# Mutating a nanobody against an Erwiniaceae protein

The starting design was a 121-residue nanobody (VHH) that lay across the strands and neighbouring loops of its target, a large polyvalent protein associated domain-containing protein from Erwiniaceae. All structures were modelled, and all effects on binding were predicted from them rather than measured.

Target: MIQRSQGRQVVSHIRKDLKIEFPGVKFSVKKQSIDSISINWTNGPTEKEVRRIIVKYSSDFVEIKYIFTDRHYSDVMKRKAVEMIIRKFGRYLDGEEITLERFNKGELYHVGQVYFRHGQGVQGEIKATLENMKE

Starting nanobody: EVQLVESGGGLVQAGGSLRLSCAASGRTFSTLIMGWFRQAPGKERTFVARITVSGGSTYYADSVKGRFTISRDNAKNTVYLQMNSLKPEDTAIYYCAAKDYPPGFYPYSYWGQGTQVTVSS

The predicted pose of the binder on its target:
């Protein structure tokens, strides 16, 4: 077997495993390079849940050395997370309005810095909320 | 629709430094996951570094950890790769890559033309 085809076999196995474990979720599983794969999906399971399924493909004997997961969120899911944060902290914090539009633009890092030890303000708090939400 | 242009490559002696730049145009830069890949002579393209949309998380290949730093400047629509302590095995064509993930659509991948880095002994 030619070494170059190994990555395509790993991609095929990952797609099969994810379809079995999360049958209603559409995953994009693609090689980025000979040694890396990128996995993308919207909403669906958390990154932790996906990582648990694919960890077996991180073996040192396989040419694929880097497997990246990137979970994306619909506006509906993001709005829900933003509303949860507004309920907790108010629509305004530090004189700044908390909105979905500003979250989408990455404009909330400076907001609420004194309240959040992670250093990423309201932006980071909304991201953390999303990361724990399930569809 | 995204165009990527690399610059900053060249010839450098081992132990030296180079800073690569990748200017992006077209779609909104702030929605792109940016990365660097390299292709050594006679080899296939391999991963070097990536940076998330927000710039909050960076990832590096084992062979470059501690020597290379990826960063982005959203105001200038530019991603950088600072390469320190360069070794002859870092000799390669370096490619900038972007992944655009528009809402409701399948992700797109974009590549630059590449810039040559040559590290001499």
């Amino acid at each position: 077997m030619i070494q170059r085809s190994q990555g395509r076999q790993v991609v095929s196995h990952i797609r099969k495993d994810l379809k079995i474990e999360f049958p209603g979720v559409k995953f994009s599983v693609k090689k980025q390079s000979i040694d890396s794969i990128s996995i993308n999906w919207t909403n669906g399971p958390t990154e932790k849940e996906v990582r648990r399924i694919i960890v077996k493909y991180s073996s040192d004997f396989v040419e694929i050395k880097y497997i990246f997961t990137d979970r994306h969120y619909s506006d509906v899911m993001k709005r829900k997370a933003v509303e949860m944060i507004i309920r907790k902290f108010g629509r305004y914090l530090d004189g700044e309005e908390i909105t979905l539009e500003r979250f989408n633009k990455g404009e909330l890092y400076h907001v609420g810095q004194v309240y959040f030890r992670h250093g990423q303000g309201v932006q980071g708090e909304i991201k953390a909320t999303l990361e724990n939400m399930k569809e | 629709e995204v165009q990527l242009v690399e610059s900053g490559g060249g010839l450098v002696q081992a132990g030296g430094s180079l800073r690569l730049s990748c200017a992006a145009s077209g779609r909104t830069f702030s929605t792109l996951i940016m990365g660097w890949f390299r292709q050594a002579p006679g080899k296939e393209r391999t991963f070097v570094a990536r940076i998330t949309v927000s710039g909050g998380s960076t990832y590096y290949a084992d062979s470059v950890k501690g020597r290379f730093t990826i960063s982005r400047d959203n105001a200038k629509n530019t991603v950088y790769l600072q390469m320190n302590s360069l070794k002859p095995e870092d000799t390669a064509i370096y490619y900038c890559a972007a992944k655009d993930y528009p809402p409701g659509f399948y992700p797109y991948s974009y590549w630059g033309q590449g810039t040559q880095v040559t590290v001499s002994s």

Numbering is sequential along each chain, with no antibody scheme. The nanobody's framework residues F37, E44 to F47, A61 and D62 met target Q32 to D35, Y66 and F68. Its CDR1 and CDR2 loops converged on target F68 and D70, while CDR3 reached target S28, K30, S38, N40, T42 and H72. This design served as the first lead.

## Trial 1

S54A, Y101R and Y106W were made together. S54 had grazed target Y109 and K127. Y101 had rested on target N40 and H72 and hydrogen-bonded to T42, while Y106 had touched target S28 and hydrogen-bonded to K30. The modelled interaction got much weaker. No reliable pose emerged, perhaps because two hydrogen-bonding tyrosines went at once.

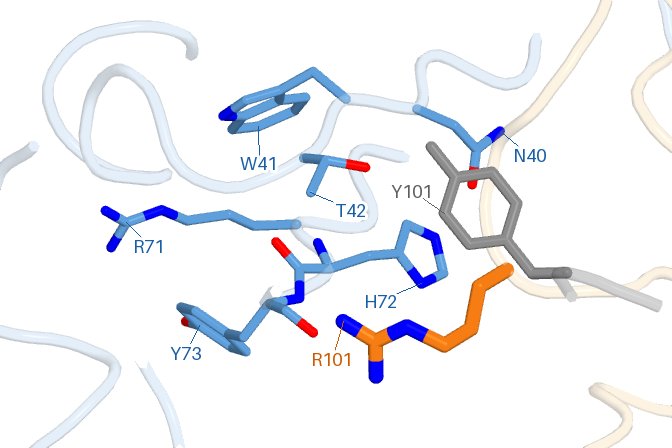
Y101R overlaid on the earlier pose, with the old side chain gray, the new one orange, and target residues including N40, T42 and H72 blue. Here and below, any dashes link polar atoms that lie close in one sampled model; only those that persist from model to model count as bonds in the text.

## Trial 2

P107L replaced a CDR3 proline that only brushed target K30. The modelled interaction became much weaker, and the placement uncertain. So slight a contact cannot explain this, though proline restricts the backbone and may have shaped this version of the loop.

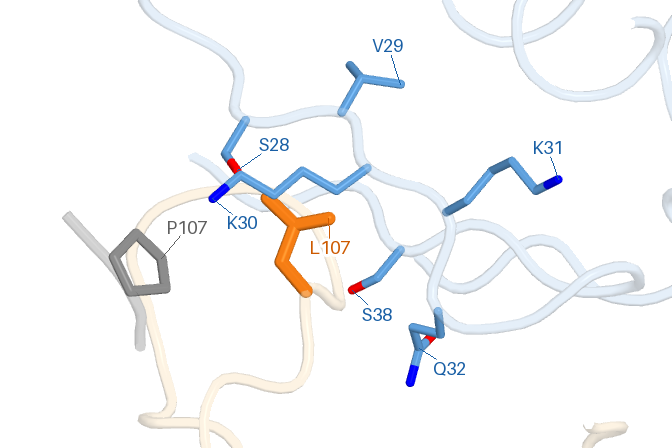
P107L overlaid on the earlier pose, near target K30 and Q32.

## Trial 3

Y101P, Y106P and P107V removed the tyrosines bonded to target T42 and K30, along with the proline beside K30. The result was a much weaker modelled interaction with no dependable pose. Rearranging prolines plausibly distorted CDR3, besides costing it two aromatic rings.

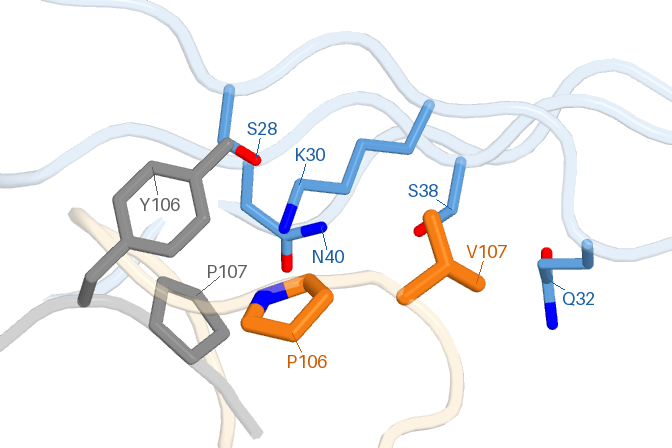
Y106P and P107V overlaid on the earlier pose, near target S28 and K30.

## Trial 4

I33P, T52I and G55N changed one CDR1 residue lying against target D70 and two CDR2 residues without steady contacts. The modelled interaction weakened. The nanobody could not be placed reliably; a proline at 33 may have disturbed the backbone, but its effect was not isolated.

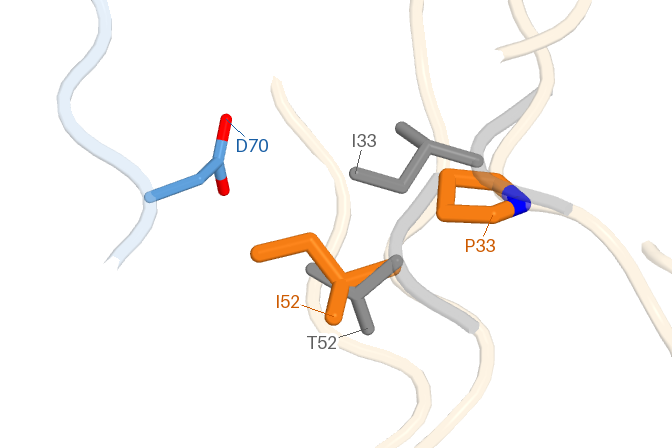
I33P and T52I overlaid on the earlier pose, near target D70.

## Trial 5

Next came L32P, I33A and Y101K. L32 had no regular partner, I33 touched target D70, and Y101 met target N40, T42 and H72. The modelled interaction was much weaker and the pose unresolved, possibly through lost packing in two loops.

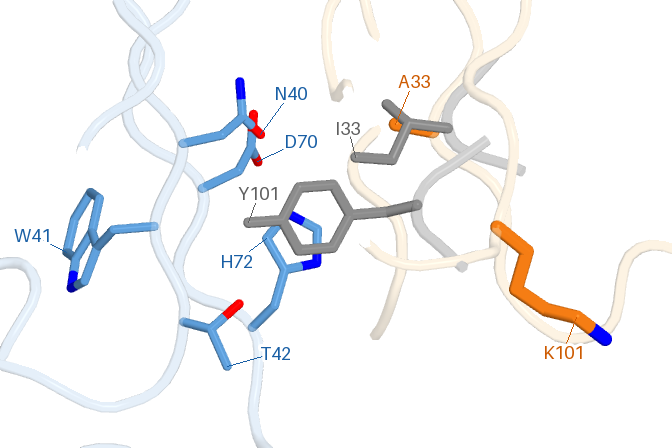
Y101K and I33A with target N40, T42, D70 and H72.

## Trial 6

R50A, S54V and Y101L removed an arginine that lay on target F68 and formed a salt bridge with D70, the serine near target K127, and the tyrosine on target H72. They greatly weakened the modelled interaction, leaving no trustworthy pose. Nonpolar side chains presumably could not replace the lost polar bonds.

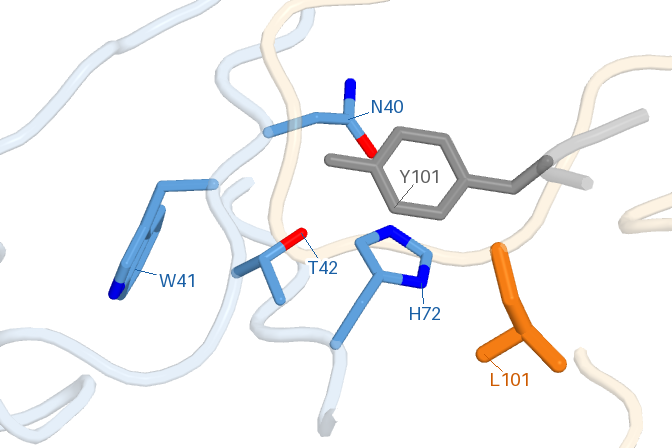
Y101L overlaid on the earlier pose, near target N40, T42 and H72.

## Trial 7

K99D, Y101K and Y106T replaced the CDR3 residues hydrogen-bonded to target S38, T42 and K30, respectively. A weaker modelled interaction followed, without a clear pose. Bringing a negative charge near target D70 may have contributed.

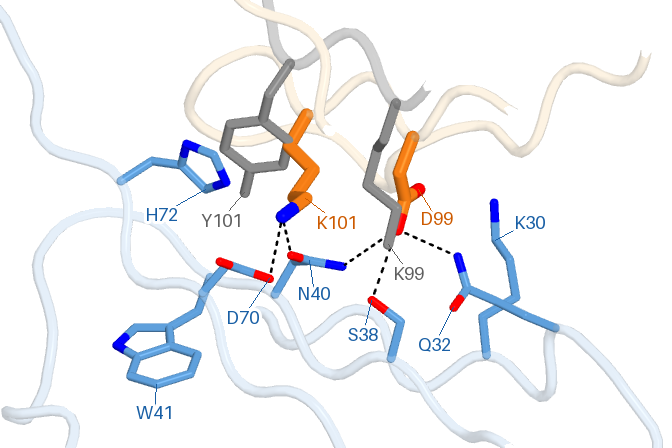
Y101K and K99D with target S38, N40, D70 and H72.

## Trial 8

R50Y alone exchanged the arginine on target F68 and D70 for tyrosine. The modelled interaction got weaker, so the starting design remained the current lead. The new contacts were uncertain, but a neutral ring cannot form a salt bridge, which was probably the cost.

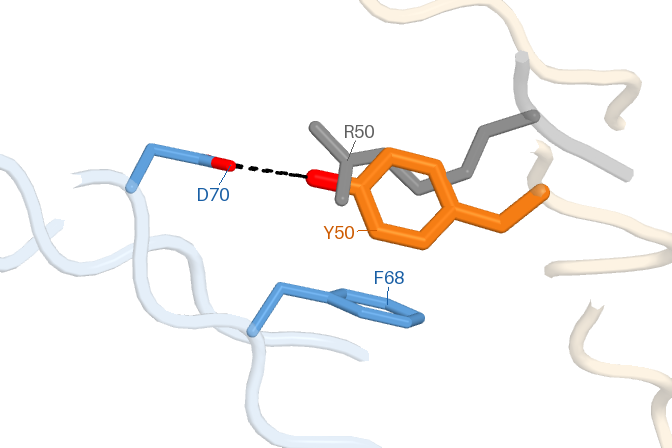
R50Y with target F68 and D70.

## Trial 9

S54D, Y59R and Y101W altered the serine skimming target Y109 and K127, a tyrosine on target F68, and the tyrosine on target N40, T42 and H72. The modelled interaction got much stronger, and this variant became the current lead.

D54 formed a salt bridge with target K127, packed against it, and made a backbone hydrogen bond with Y109. W101 kept the tyrosine's contacts and added target S28 and W41. R59 still touched target F68 but sat near the like charge of target R51. The charge pair and broader ring likely outweighed that repulsion, although no single mutation could be credited.

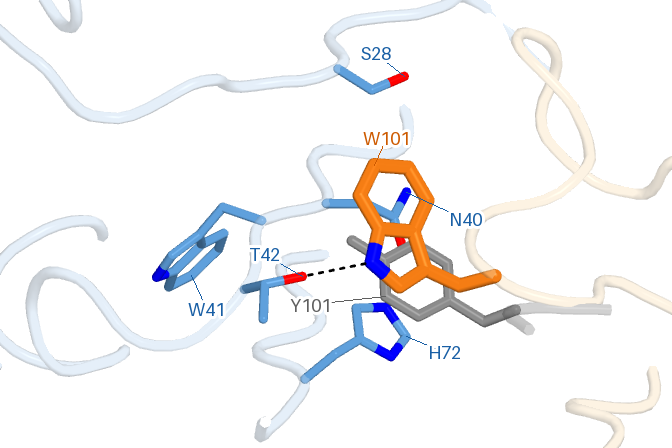
Y101W with target S28, N40, W41, T42 and H72.

## Trial 10

P107L was repeated on the current lead, again replacing the proline that grazed target K30. This time the modelled interaction strengthened, and the mutation was kept. L107 made a backbone hydrogen bond with target K30 and K99 settled against target Q32, while D54 lost its packing on target K127. Given trial 2, a freer backbone apparently helped only alongside the mutations of trial 9.

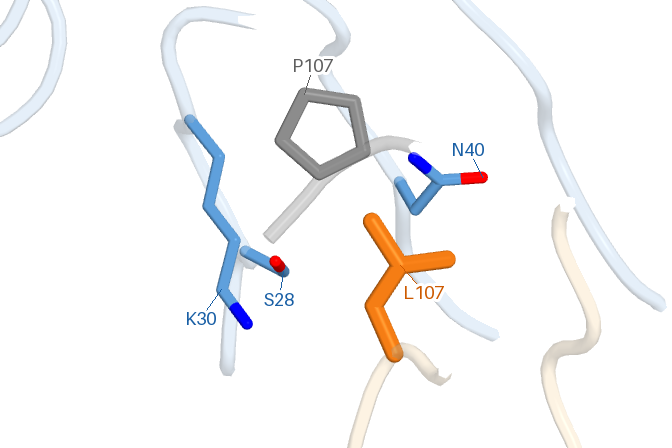
P107L near target S28, K30 and N40, with the old binder overlaid on the new pose.

## Trial 11

R50W put tryptophan in place of the arginine spanning target F68 and D70. This made the modelled interaction weaker. W50 merely brushed target Q32 and D70, and new packing between L107 and target K30 did not compensate. As with tyrosine, aromatic bulk seemed a poor substitute for positive charge.

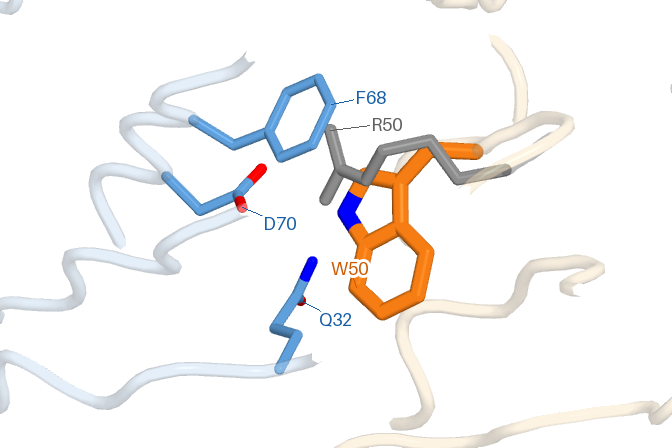
R50W with target Q32, F68 and D70.

## Trial 12

G56R, R59Y and Y106G changed a glycine without a steady partner, the arginine on target F68, and a tyrosine that by now only skimmed target K30. The modelled interaction grew stronger, and all three entered the current lead.

R56 lay against target Y109, and the restored Y59 held target F68 without a charge beside R51. G106 made no lasting contact. K99 left target Q32 to pack and hydrogen-bond with N40, while L107 lost its backbone bond to target K30. Added packing and relieved repulsion may both have helped.

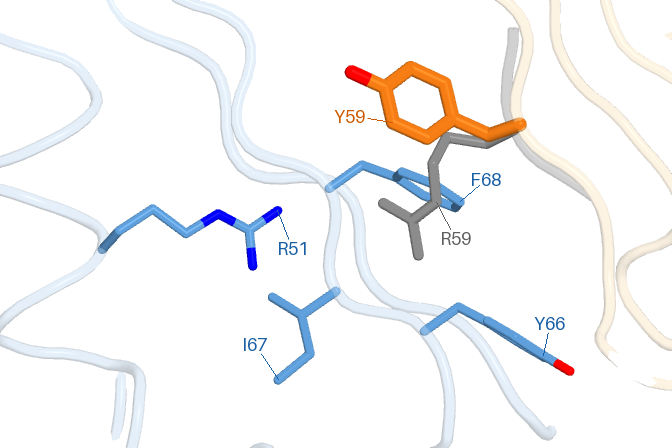
R59Y with target R51, Y66 and F68.

## Trial 13

I33R, Y59F and L107F replaced residues resting on target D70, F68 and K30, respectively. The modelled interaction became much weaker. F59 added target Y66 and F107 retained target K30, but R33 only grazed target D70, R71 and H72, and K99 lost its packing on target N40. Arginine may have fitted poorly beside the already positive R50 and K99 of the binder, though it was not tested alone.

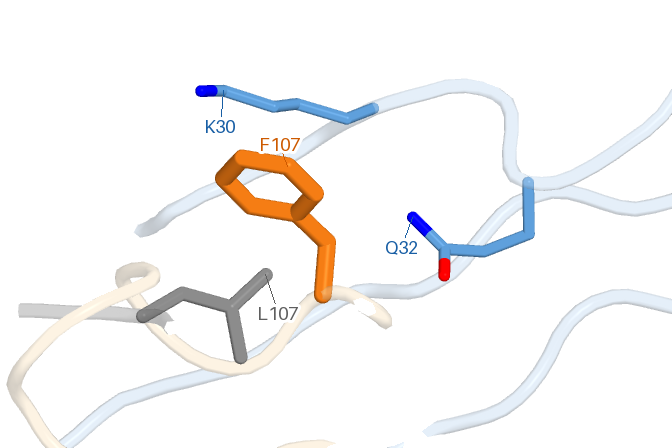
L107F near target K30 and Q32, with the old binder overlaid on the new pose.

## Trial 14

K99N shortened a lysine that now hydrogen-bonded to target S38 and N40 and formed a salt bridge with D70. This one mutation left the modelled interaction much weaker, with no reliable placement. Asparagine probably lacked the reach and charge to serve those partners.

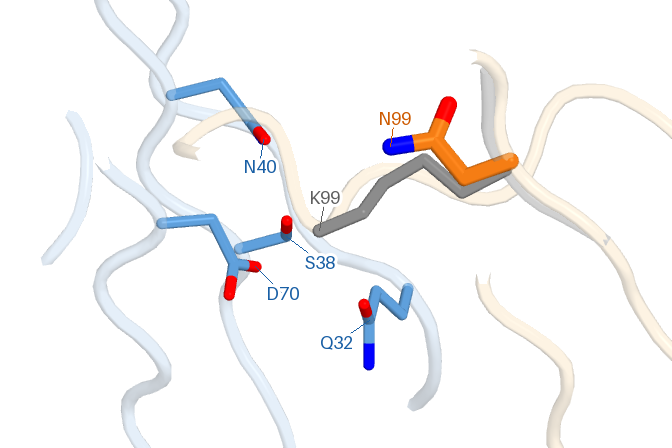
K99N overlaid on the earlier pose, near target S38, N40 and D70.

## Trial 15

R50I, W101I and L107Q replaced the arginine paired with target D70, the tryptophan covering target N40 and H72, and the leucine on target K30. The modelled interaction got much weaker. In an altered pose, I50 scarcely reached target F68, I101 had no stable partner, and Q107 met target E131. Losing two anchors together likely let the nanobody shift.

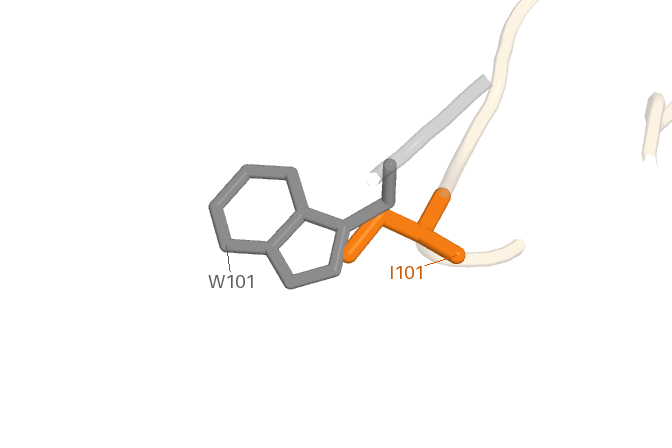
W101I, with the old binder overlaid on the new pose and no target residue close enough to draw.

## What this target wants

The best design came from trial 12 and carried S54D, G56R, Y101W, Y106G and P107L. Its interface was confidently predicted, and its modelled interaction was much stronger than the starting design's.

Final nanobody: EVQLVESGGGLVQAGGSLRLSCAASGRTFSTLIMGWFRQAPGKERTFVARITVDGRSTYYADSVKGRFTISRDNAKNTVYLQMNSLKPEDTAIYYCAAKDWPPGFGLYSYWGQGTQVTVSS

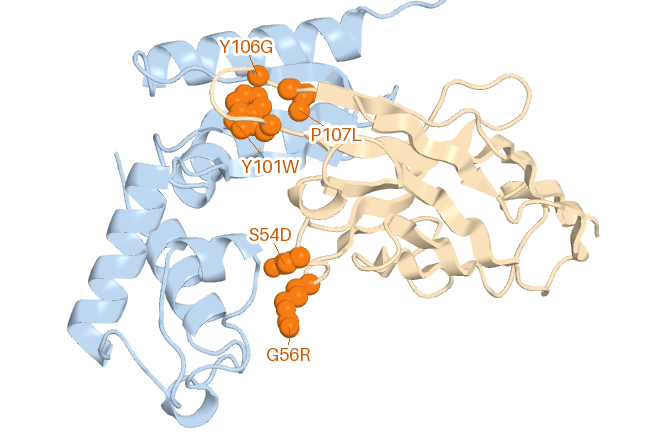
The final complex, with the target pale blue, the binder pale orange, and side chains that differ from the start as orange spheres.

The predictions favor long, positive side chains at binder positions 50 and 99, facing target D70; single mutations supported both. On evidence from combined mutations only, they also favor a broad aromatic ring at 101, an acid at 54 opposite target K127, arginine at 56 on target Y109, isoleucine at 33, and tyrosine at 59 on target F68. The framework contacts persisted in the final design but were never mutated.

The predictions argue against removing the charge at 50 or 99, and every combination that gave up the ring at 101 fared worse. Leucine at 107 was favored only after other mutations, so a loop mutation is best judged in the design that will carry it.